# Mutations in a nanobody directed at a DUF4333 protein

The target was a DUF4333 domain-containing protein from Nocardiaceae.

Target sequence: MRARPVTPSTALTGGIAEIACENAIEDQLKAPSTADFPDTNSKRISGGAFDVRGIVDSENAFGGTVRNYFGCTVAPAGYDKHRVTVNELTNN

Starting nanobody, numbered sequentially along the chain: EVQLQASGGGLVQAGGSLRLSCAASRSIPDIRRSGWYRQAPGKQRELVASINSGGTTNYPDSVKGRFAISRDNAENTVYLQMNSLKPEDTAVYYCNTFTKDRDDFWGQGTQVTVSS

In silico complex, binder last:
């Protein structure tokens, strides 16, 4: 028997989606503590979800800066809960 | 279903202290990091403290040395100790937990108001 949905007190917004995406991107970097996100943006898509795109600069193994481009989908996943899917992390 | 409850906000004079609590309704498995964010009217939500599963903390320069995050795993609770408060710290404070499965949990906000 499904529980009745509860309206989240912290509804998913573009700002929340950007935070969640950046957290997921950091987890995939070689040196996550060096990560800098100079340009993260979001666009609302269907289902209350957000398409998040941006740039992350981080250090490689040699101390140089590498720029990667990322994309995530962030979607509502229950009571005050969201799910992040990383769609892209590439150094074009 | 896990729910996060943030509490401990209030009105305080500049230079004062507050301690925020974020209690989870049950243990959250495989936590990658927990954090406190704040949002003032017309501004984006910003990180003020984080703590990862290994206990490593991170703070932006605006609060470094004044704020301290800690975790009590036995109580499923994350704390934010805020000292030397300034009017610029006035905001709604939100707690967050992010898991290895990429689940992103948020608590309801607690208002912190610092008067001069």
């Amino acid at each position: 028997m499904r529980a009745r949905p509860v309206t989240p007190s912290t509804a998913l917004t573009g700002g929340i989606a950007e935070i969640a995406c950046e957290n997921a991107i950091e987890d995939q970097l070689k040196a996550p503590s060096t990560a800098d996100f100079p340009d993260t943006n979001s666009k609302r898509i269907s289902g209350g979800a957000f398409d998040v795109r941006g740039i992350v600069d981080s250090e490689n193994a040699f101390g140089g800066t590498v720029r990667n481009y990322f994309g995530c989908t962030v979607a509502p996943a229950g009571y005050d809960k969201h799910r992040v899917t990383v769609n892209e992390l590439t150094n074009n | 279903e896990v729910q996060l409850q943030a509490s401990g906000g209030g009105l305080v004079q500049a230079g004062g202290s507050l301690r925020l609590s974020c209690a989870a309704s049950r243990s959250i498995p495989d936590i990658r990091r927990s954090g406190w964010y704040r949002q003032a009217p017309g501004k984006q939500r910003e990180l003020v403290a984080s703590i990862n599963s290994g206990g490593t903390t991170n703070y932006p320069d605006s609060v470094k040395g004044r704020f301290a995050i800690s975790r009590d795993n036995a109580e499923n609770t994350v704390y934010l100790q805020m000292n030397s408060l300034k009017p610029e710290d006035t905001a709604v404070y939100y707690c967050n937990t992010f898991t290895k499965d990429r689940d992103d949990f948020w608590g309801q906000g607690t208002q912190v108001t610092v008067s001069s």

All structures and effects described here were obtained by computation, not measured by experiment.

## D101E

D101E in the binder's CDR3 produced tighter predicted binding than the starting sequence. Both aspartate and glutamate only grazed target R83, so the contacts did not explain the benefit of a longer side chain with the same charge. This mutant became the template, the best design so far and the basis for further mutation.

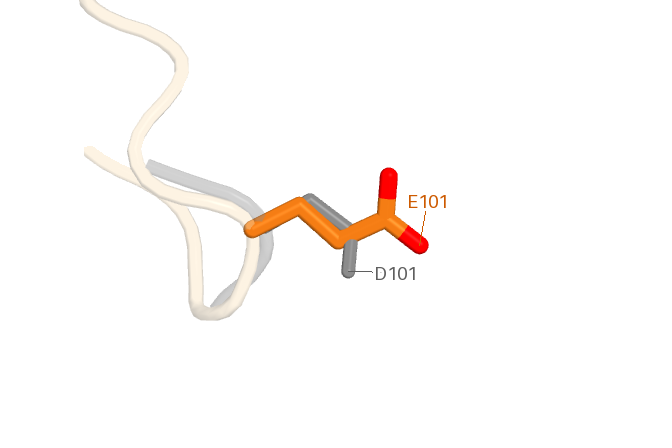
D101E is shown with the old side chain in gray and the new one in orange, with no target residue (blue in the close-ups) near enough to be drawn. Dashes in these pictures mark polar contacts in a single prediction; some don't hold up in repeat predictions, and the text doesn't count them.

## F98P

Swapped into the template, F98P severely impaired predicted binding. F98, in CDR3, had rested against the helical target residues N23 and A24, whereas the proline mutant could not be placed reliably on the target. Proline removes the aromatic ring and also constrains the backbone, and either effect may have mattered. The mutation was dropped.

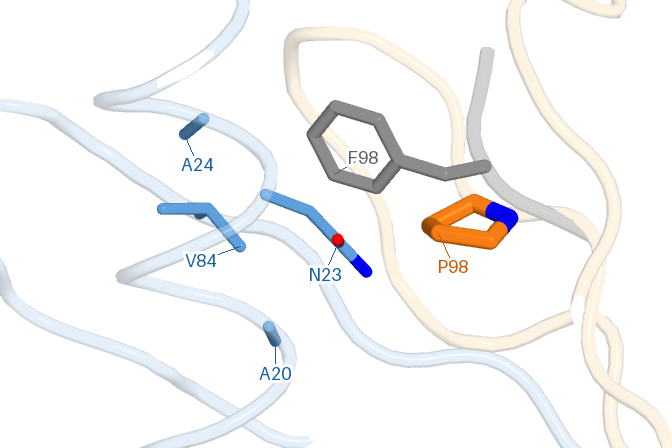
F98P is overlaid on the earlier pose, beside target A20, N23, A24 and V84.

## F98Y, D103E and F105Y

Once F98Y, D103E and F105Y were made in CDR3, the binder was expected to grip the target far more loosely than the template did. F98 had lain against target N23 and A24, D103 had formed salt bridges with target K81 and R83, and F105 had leaned on that same lysine. Although the mutations added only two hydroxyl groups and a methylene, no dependable binding mode emerged. The loss could not be assigned to any one of them, and none was kept.

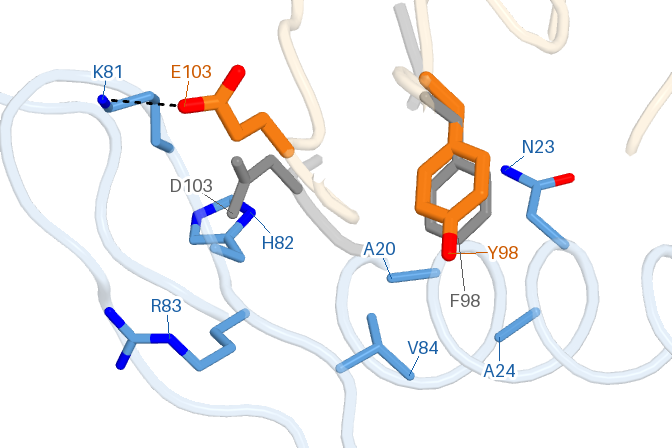
F98Y and D103E are shown with target A20, N23, A24 and K81 to V84.

## D30N, T57L and E101D

The combination of D30N, T57L and E101D greatly destabilized the modelled complex. Binder D30 in CDR1 and T57 in CDR2 had made no lasting contact with the target, and E101 had only brushed target R83, yet the mutant had no well-defined placement. E101D undid the earlier gain, but the contacts did not account for so large a loss. The template was retained.

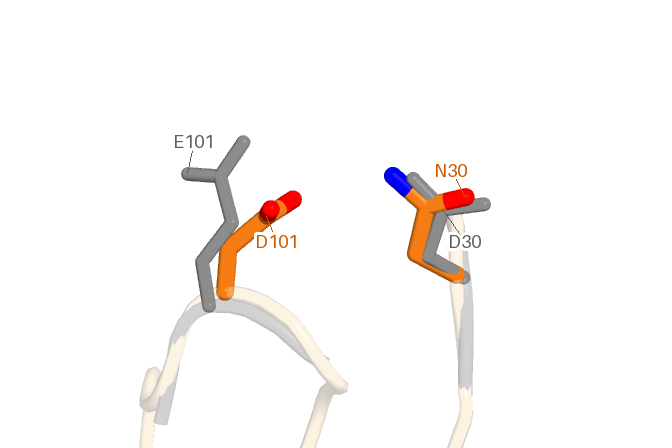
E101D and D30N are overlaid on the earlier pose, with no target residue close enough to appear.

## R102K

Compared with the template, R102K in CDR3 produced much looser predicted binding. R102 had shared a backbone hydrogen bond with V84 on a target strand and had lain across V84 and V86. Lysine preserved the positive charge but yielded no trustworthy model of the complex, which suggested that charge alone was insufficient in this sequence context. The template kept its arginine.

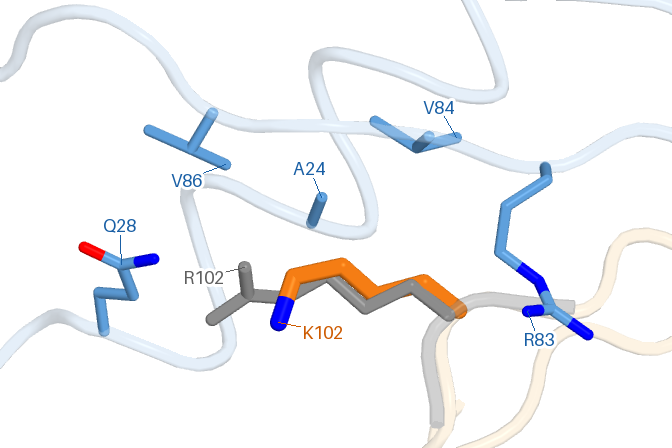
R102K is shown among target A24, Q28, R83, V84 and V86.

## R102I

Introduced into the template, R102I sharply impaired computed binding. A hydrophobic residue might seem suited to target V84 and V86, against which the arginine had rested, but the mutant found no convincing position. Isoleucine is shorter and branches close to the backbone, so its shape may have fitted this surface poorly. It was not carried forward.

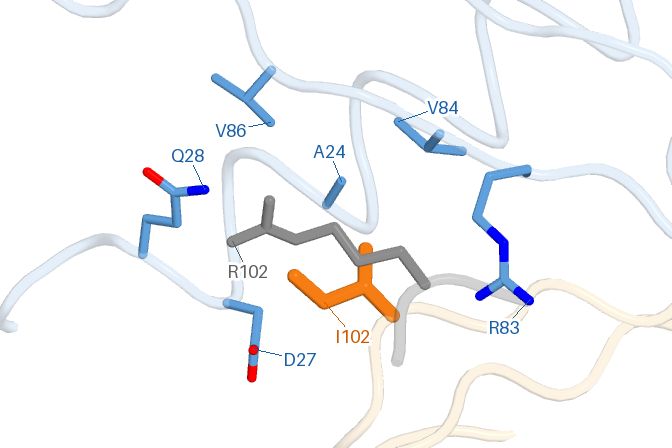
R102I is shown with target A24, D27, Q28, R83, V84 and V86.

## D103Y

With D103Y in CDR3, the binder was predicted to hold the target more tightly than the template did. The aspartate had contacted target K81 and paired its charge with K81 and R83. Tyrosine gave up the salt bridges and instead lay against A77, K81 and R83, while binder E101 gained a backbone hydrogen bond to target R83.

Lysine and arginine carry their charges on long hydrocarbon stems, and an aromatic ring may have gained more by covering these than aspartate had by ion pairing. The mutant became the template.

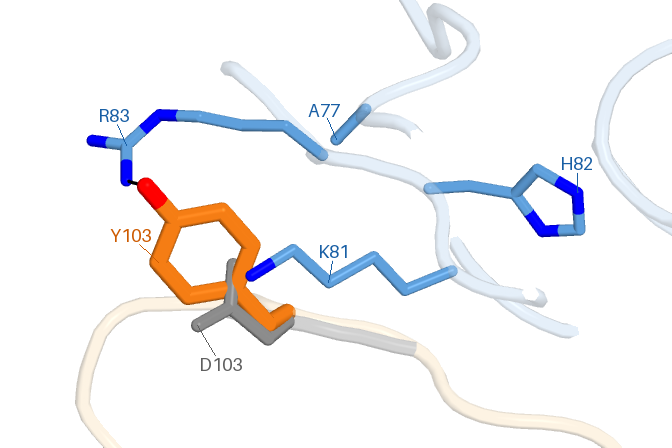
D103Y is shown against target A77, K81, H82 and R83.

## F105R

The outcome of F105R in CDR3 was a strongly destabilized predicted complex. Phenylalanine had pressed against target K81, but arginine scarcely reached it, and the binder shifted on the target. Replacing a nonpolar neighbor of the lysine with a like charge probably cost packing and added repulsion. The template was unchanged.

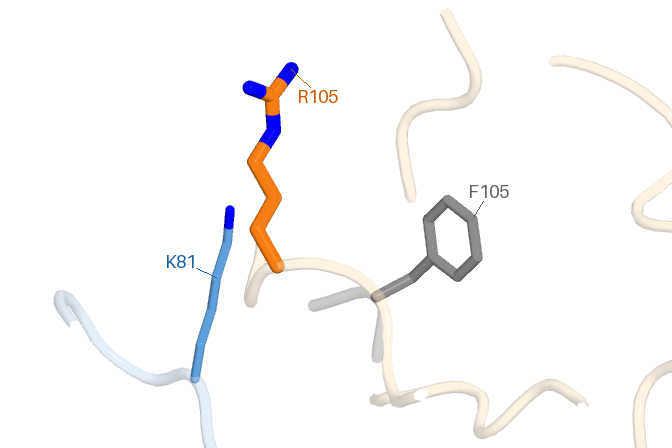
F105R is shown beside target K81, with the old binder overlaid on the new pose.

## R32K, R33Y and E101I

Together, R32K, R33Y and E101I produced far looser predicted binding than the template. In CDR1, R32 had formed a salt bridge with target D27, and R33 had made a hydrogen bond to target N23 and a salt bridge with E26. In CDR3, E101 had supplied the backbone hydrogen bond to target R83. The mutant could not be positioned with confidence, and the three effects could not be separated. All three mutations were discarded.

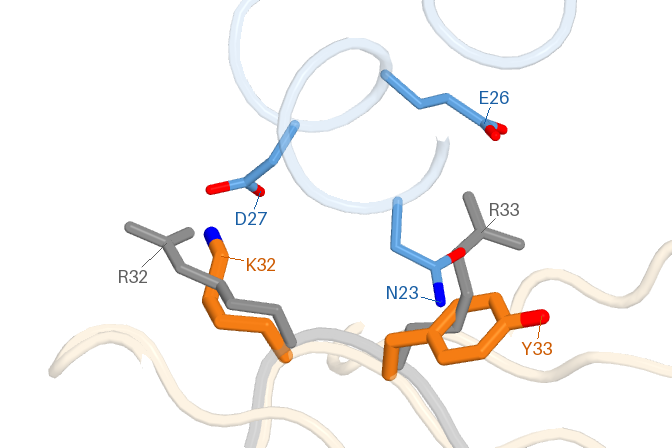
R32K and R33Y are overlaid on the earlier pose, near target N23, E26 and D27.

## F98I

Placed in the template, F98I greatly weakened modelled binding. The phenylalanine's contacts with target N23 and A24 gave way to an uncertain arrangement of the two proteins. Isoleucine is hydrophobic and lacks the backbone restrictions of proline, so the result suggested that this helical surface favored the broad, flat phenyl ring itself. F98 was retained.

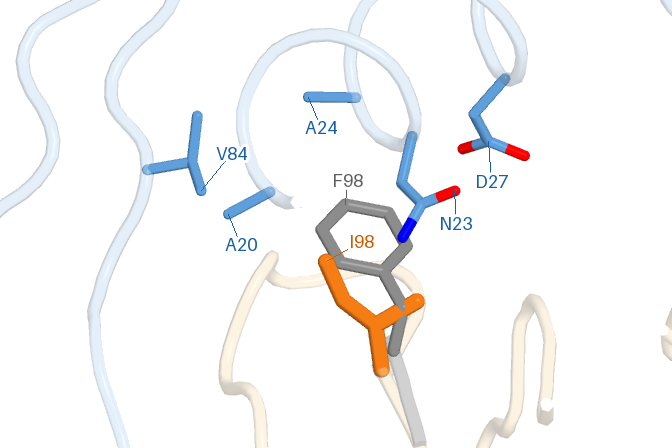
F98I is overlaid on the earlier pose, with target A20, N23, A24, D27 and V84.

## R102F

Once R102F was made, the binder was expected to grip the target much more loosely than the template did. Phenylalanine kept both the backbone hydrogen bond and the packing with target V84, but exchanged contact with V86 for contact with A24. The backbone pairing was evidently not enough, and a rigid, uncharged ring may have been a poor substitute for a flexible, basic chain. The mutant was set aside.

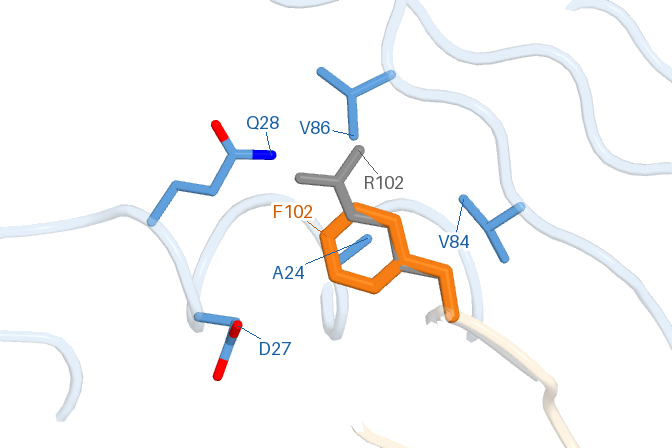
R102F is shown among target A24, D27, Q28, V84 and V86.

## R102K, D104S and F105M

The joint effect of R102K, D104S and F105M was to stabilize the predicted complex, and this mutant became the template. K102 kept the backbone bond and packing with target V84 but lost V86. S104 retained the contact with target A20 and the backbone bond to H82, while giving up the aspartate's packing and additional hydrogen bond with that histidine. M105 lay against target K81, as phenylalanine had. Elsewhere, binder R45 gained a hydrogen bond to target T10, and binder F98 reached target D27.

The smaller serine or the more pliable methionine may have let the binder settle differently, although neither was tested alone. R102K by itself had been strongly unfavorable, so its effect apparently depended on its neighbors.

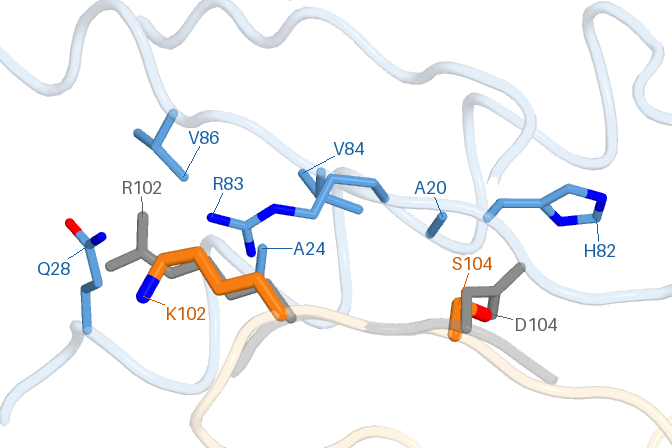
D104S and R102K are shown with target A20, A24, Q28, H82, R83, V84 and V86.

## Y103Q

Relative to the new template, Y103Q produced much looser computed binding. Tyrosine had spanned target A77, K81 and R83, and with glutamine no reliable complex was obtained. Glutamine can form hydrogen bonds but offers little nonpolar surface, which supported the inference that the ring mattered on these strands. Y103 stayed.

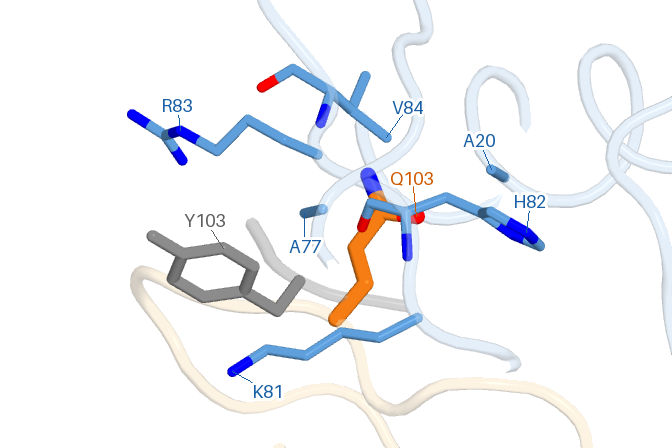
Y103Q is overlaid on the earlier pose, with target A20, A77 and K81 to V84.

## F98K, K102N and M105K

Swapped in together, F98K, K102N and M105K severely impaired predicted binding. F98 had covered target N23, A24 and D27, K102 had paired with target V84, and M105 had rested on target K81. The mutant's position on the target was unresolved. Putting charges at two nonpolar packing sites was a plausible cause, but shortening residue 102 could also have contributed. The template remained as it was.

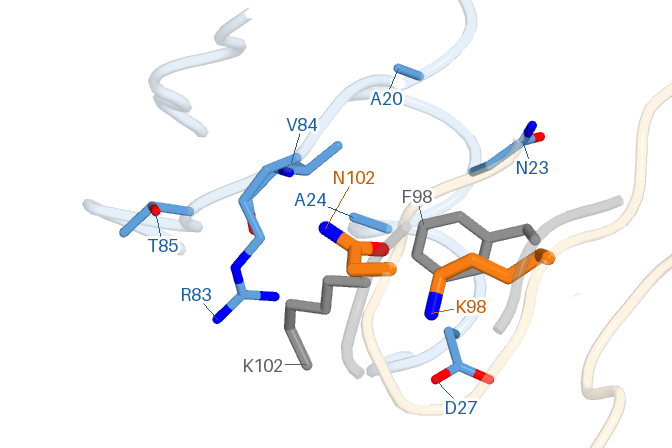
F98K and K102N are overlaid on the earlier pose, with target A20, N23, A24, D27 and R83 to T85.

## R32I

After R32I in CDR1, the binder was predicted to grip the target about as tightly as the template did. Isoleucine still touched target D27 but could not form the arginine's salt bridge, and binder F98 lost its own contact with D27. The ion pair seemed to contribute little net stability, as is common where water competes for charged groups. With no gain, R32 was kept.

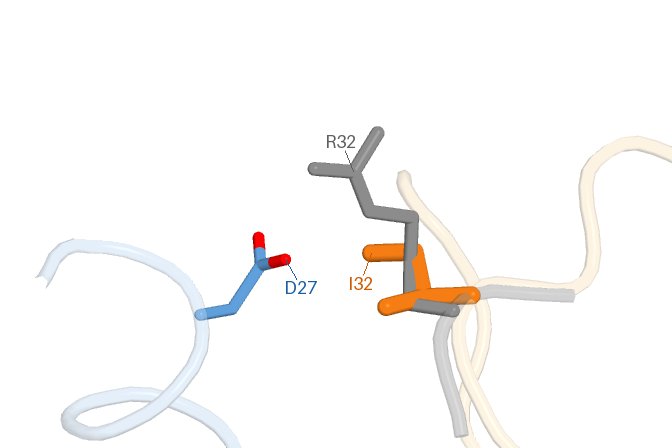
R32I is shown next to target D27.

## S104G

S104G strongly destabilized the modelled complex. Serine had sat against target A20 while its backbone bonded to target H82, and the glycine mutant lacked a credible binding mode. Glycine can make the same backbone bond in principle, but it has no side chain to meet A20, and its flexibility may have loosened this stretch of CDR3. The mutation was rejected.

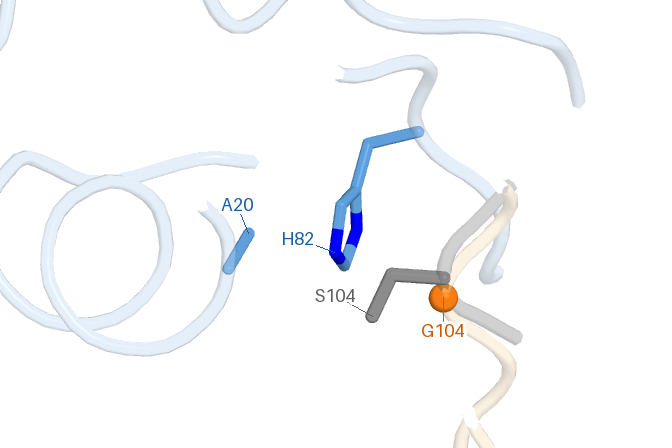
S104G is shown with target A20 and H82.

## R33Q

R33Q in CDR1 produced predicted binding roughly equivalent to the template's. Arginine had packed against target N23, hydrogen-bonded to it and formed a salt bridge with E26, whereas glutamine made only glancing contact with either. As at position 32, an attractive-looking charge pair appeared dispensable. The template kept R33.

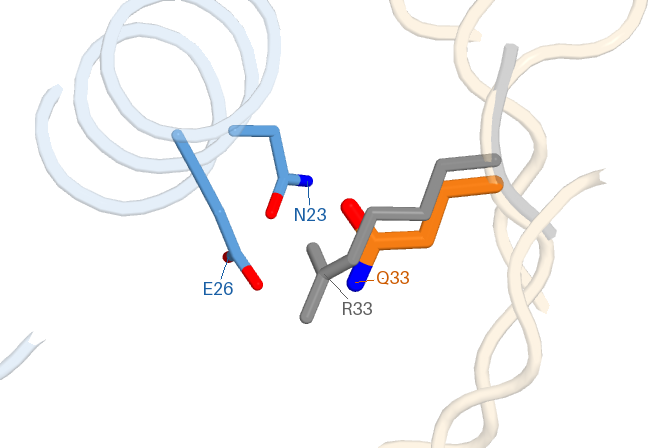
R33Q is shown near target N23 and E26.

## Y103D

Introduced into the template, the reversion Y103D greatly impaired predicted binding. The tyrosine's packing with target A77, K81 and R83 disappeared, and aspartate merely brushed H82 without recovering its original salt bridges. The binder shifted, its R33 losing the hydrogen bond and packing with target N23 and its R45 the hydrogen bond to target T10. The ring thus seemed to help orient the whole binder in this template, and it was retained.

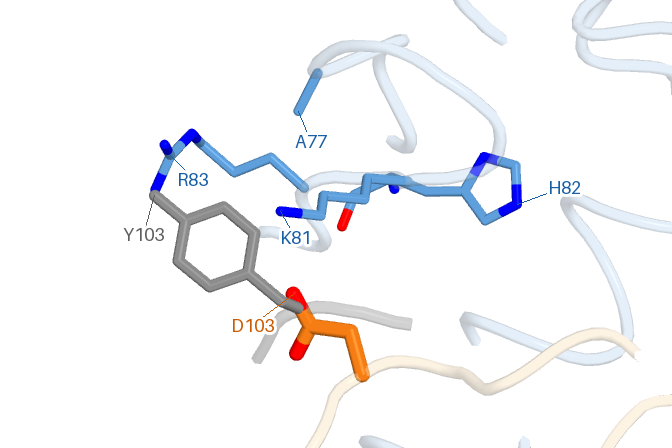
Y103D is shown against target A77, K81, H82 and R83.

## N96Y

Once N96Y was made at the start of CDR3, the binder was expected to hold the target far more loosely than the template did. Tyrosine, like asparagine, hardly met target N23. The losses lay elsewhere, as target T10 no longer hydrogen-bonded with binder R45 or packed against binder W106. The bulky ring may have disturbed these framework contacts indirectly. The mutation was not kept.

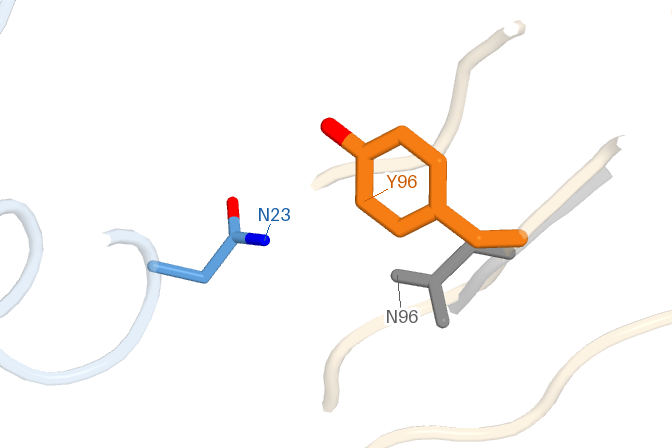
N96Y is shown beside target N23.

## The final design and the target's preferences

The best design combined D101E, R102K, D103Y, D104S and F105M, all in CDR3, and was predicted to bind far better than the starting nanobody, with a confidently modelled interface.

Final sequence: EVQLQASGGGLVQAGGSLRLSCAASRSIPDIRRSGWYRQAPGKQRELVASINSGGTTNYPDSVKGRFAISRDNAENTVYLQMNSLKPEDTAVYYCNTFTKEKYSMWGQGTQVTVSS

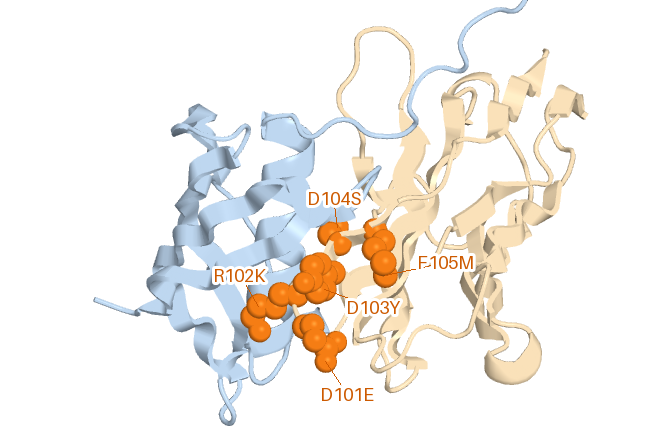
The final complex is shown with the target in pale blue, the binder in pale orange and the side chains that differ from the start as orange spheres.

The predictions favored a binder whose backbone at positions 102, 104 and 106 paired with target V84, H82 and D80. Around that pairing, they favored phenylalanine at 98 against the target's helical surface, tyrosine at 103 over target A77, K81 and R83, and a nonpolar methionine or phenylalanine at 105 beside K81. Glutamate was preferred to aspartate at 101, and serine to glycine at 104. Position 102 suited a long, basic side chain, although lysine succeeded only alongside S104 and M105.

Binder framework residues Y37, R45 and W106 together covered target T10, I16 and I19, but were never mutated. The CDR1 salt bridges to target E26 and D27 could each be given up singly at little predicted cost.

The predictions disfavored proline or isoleucine at 98, isoleucine or phenylalanine at 102, a smaller polar residue in place of Y103, glycine at 104, a positive charge at 105 and a bulky ring at 96. Overall, this target appeared to reward well-fitted packing around the paired backbone more than complementary charges.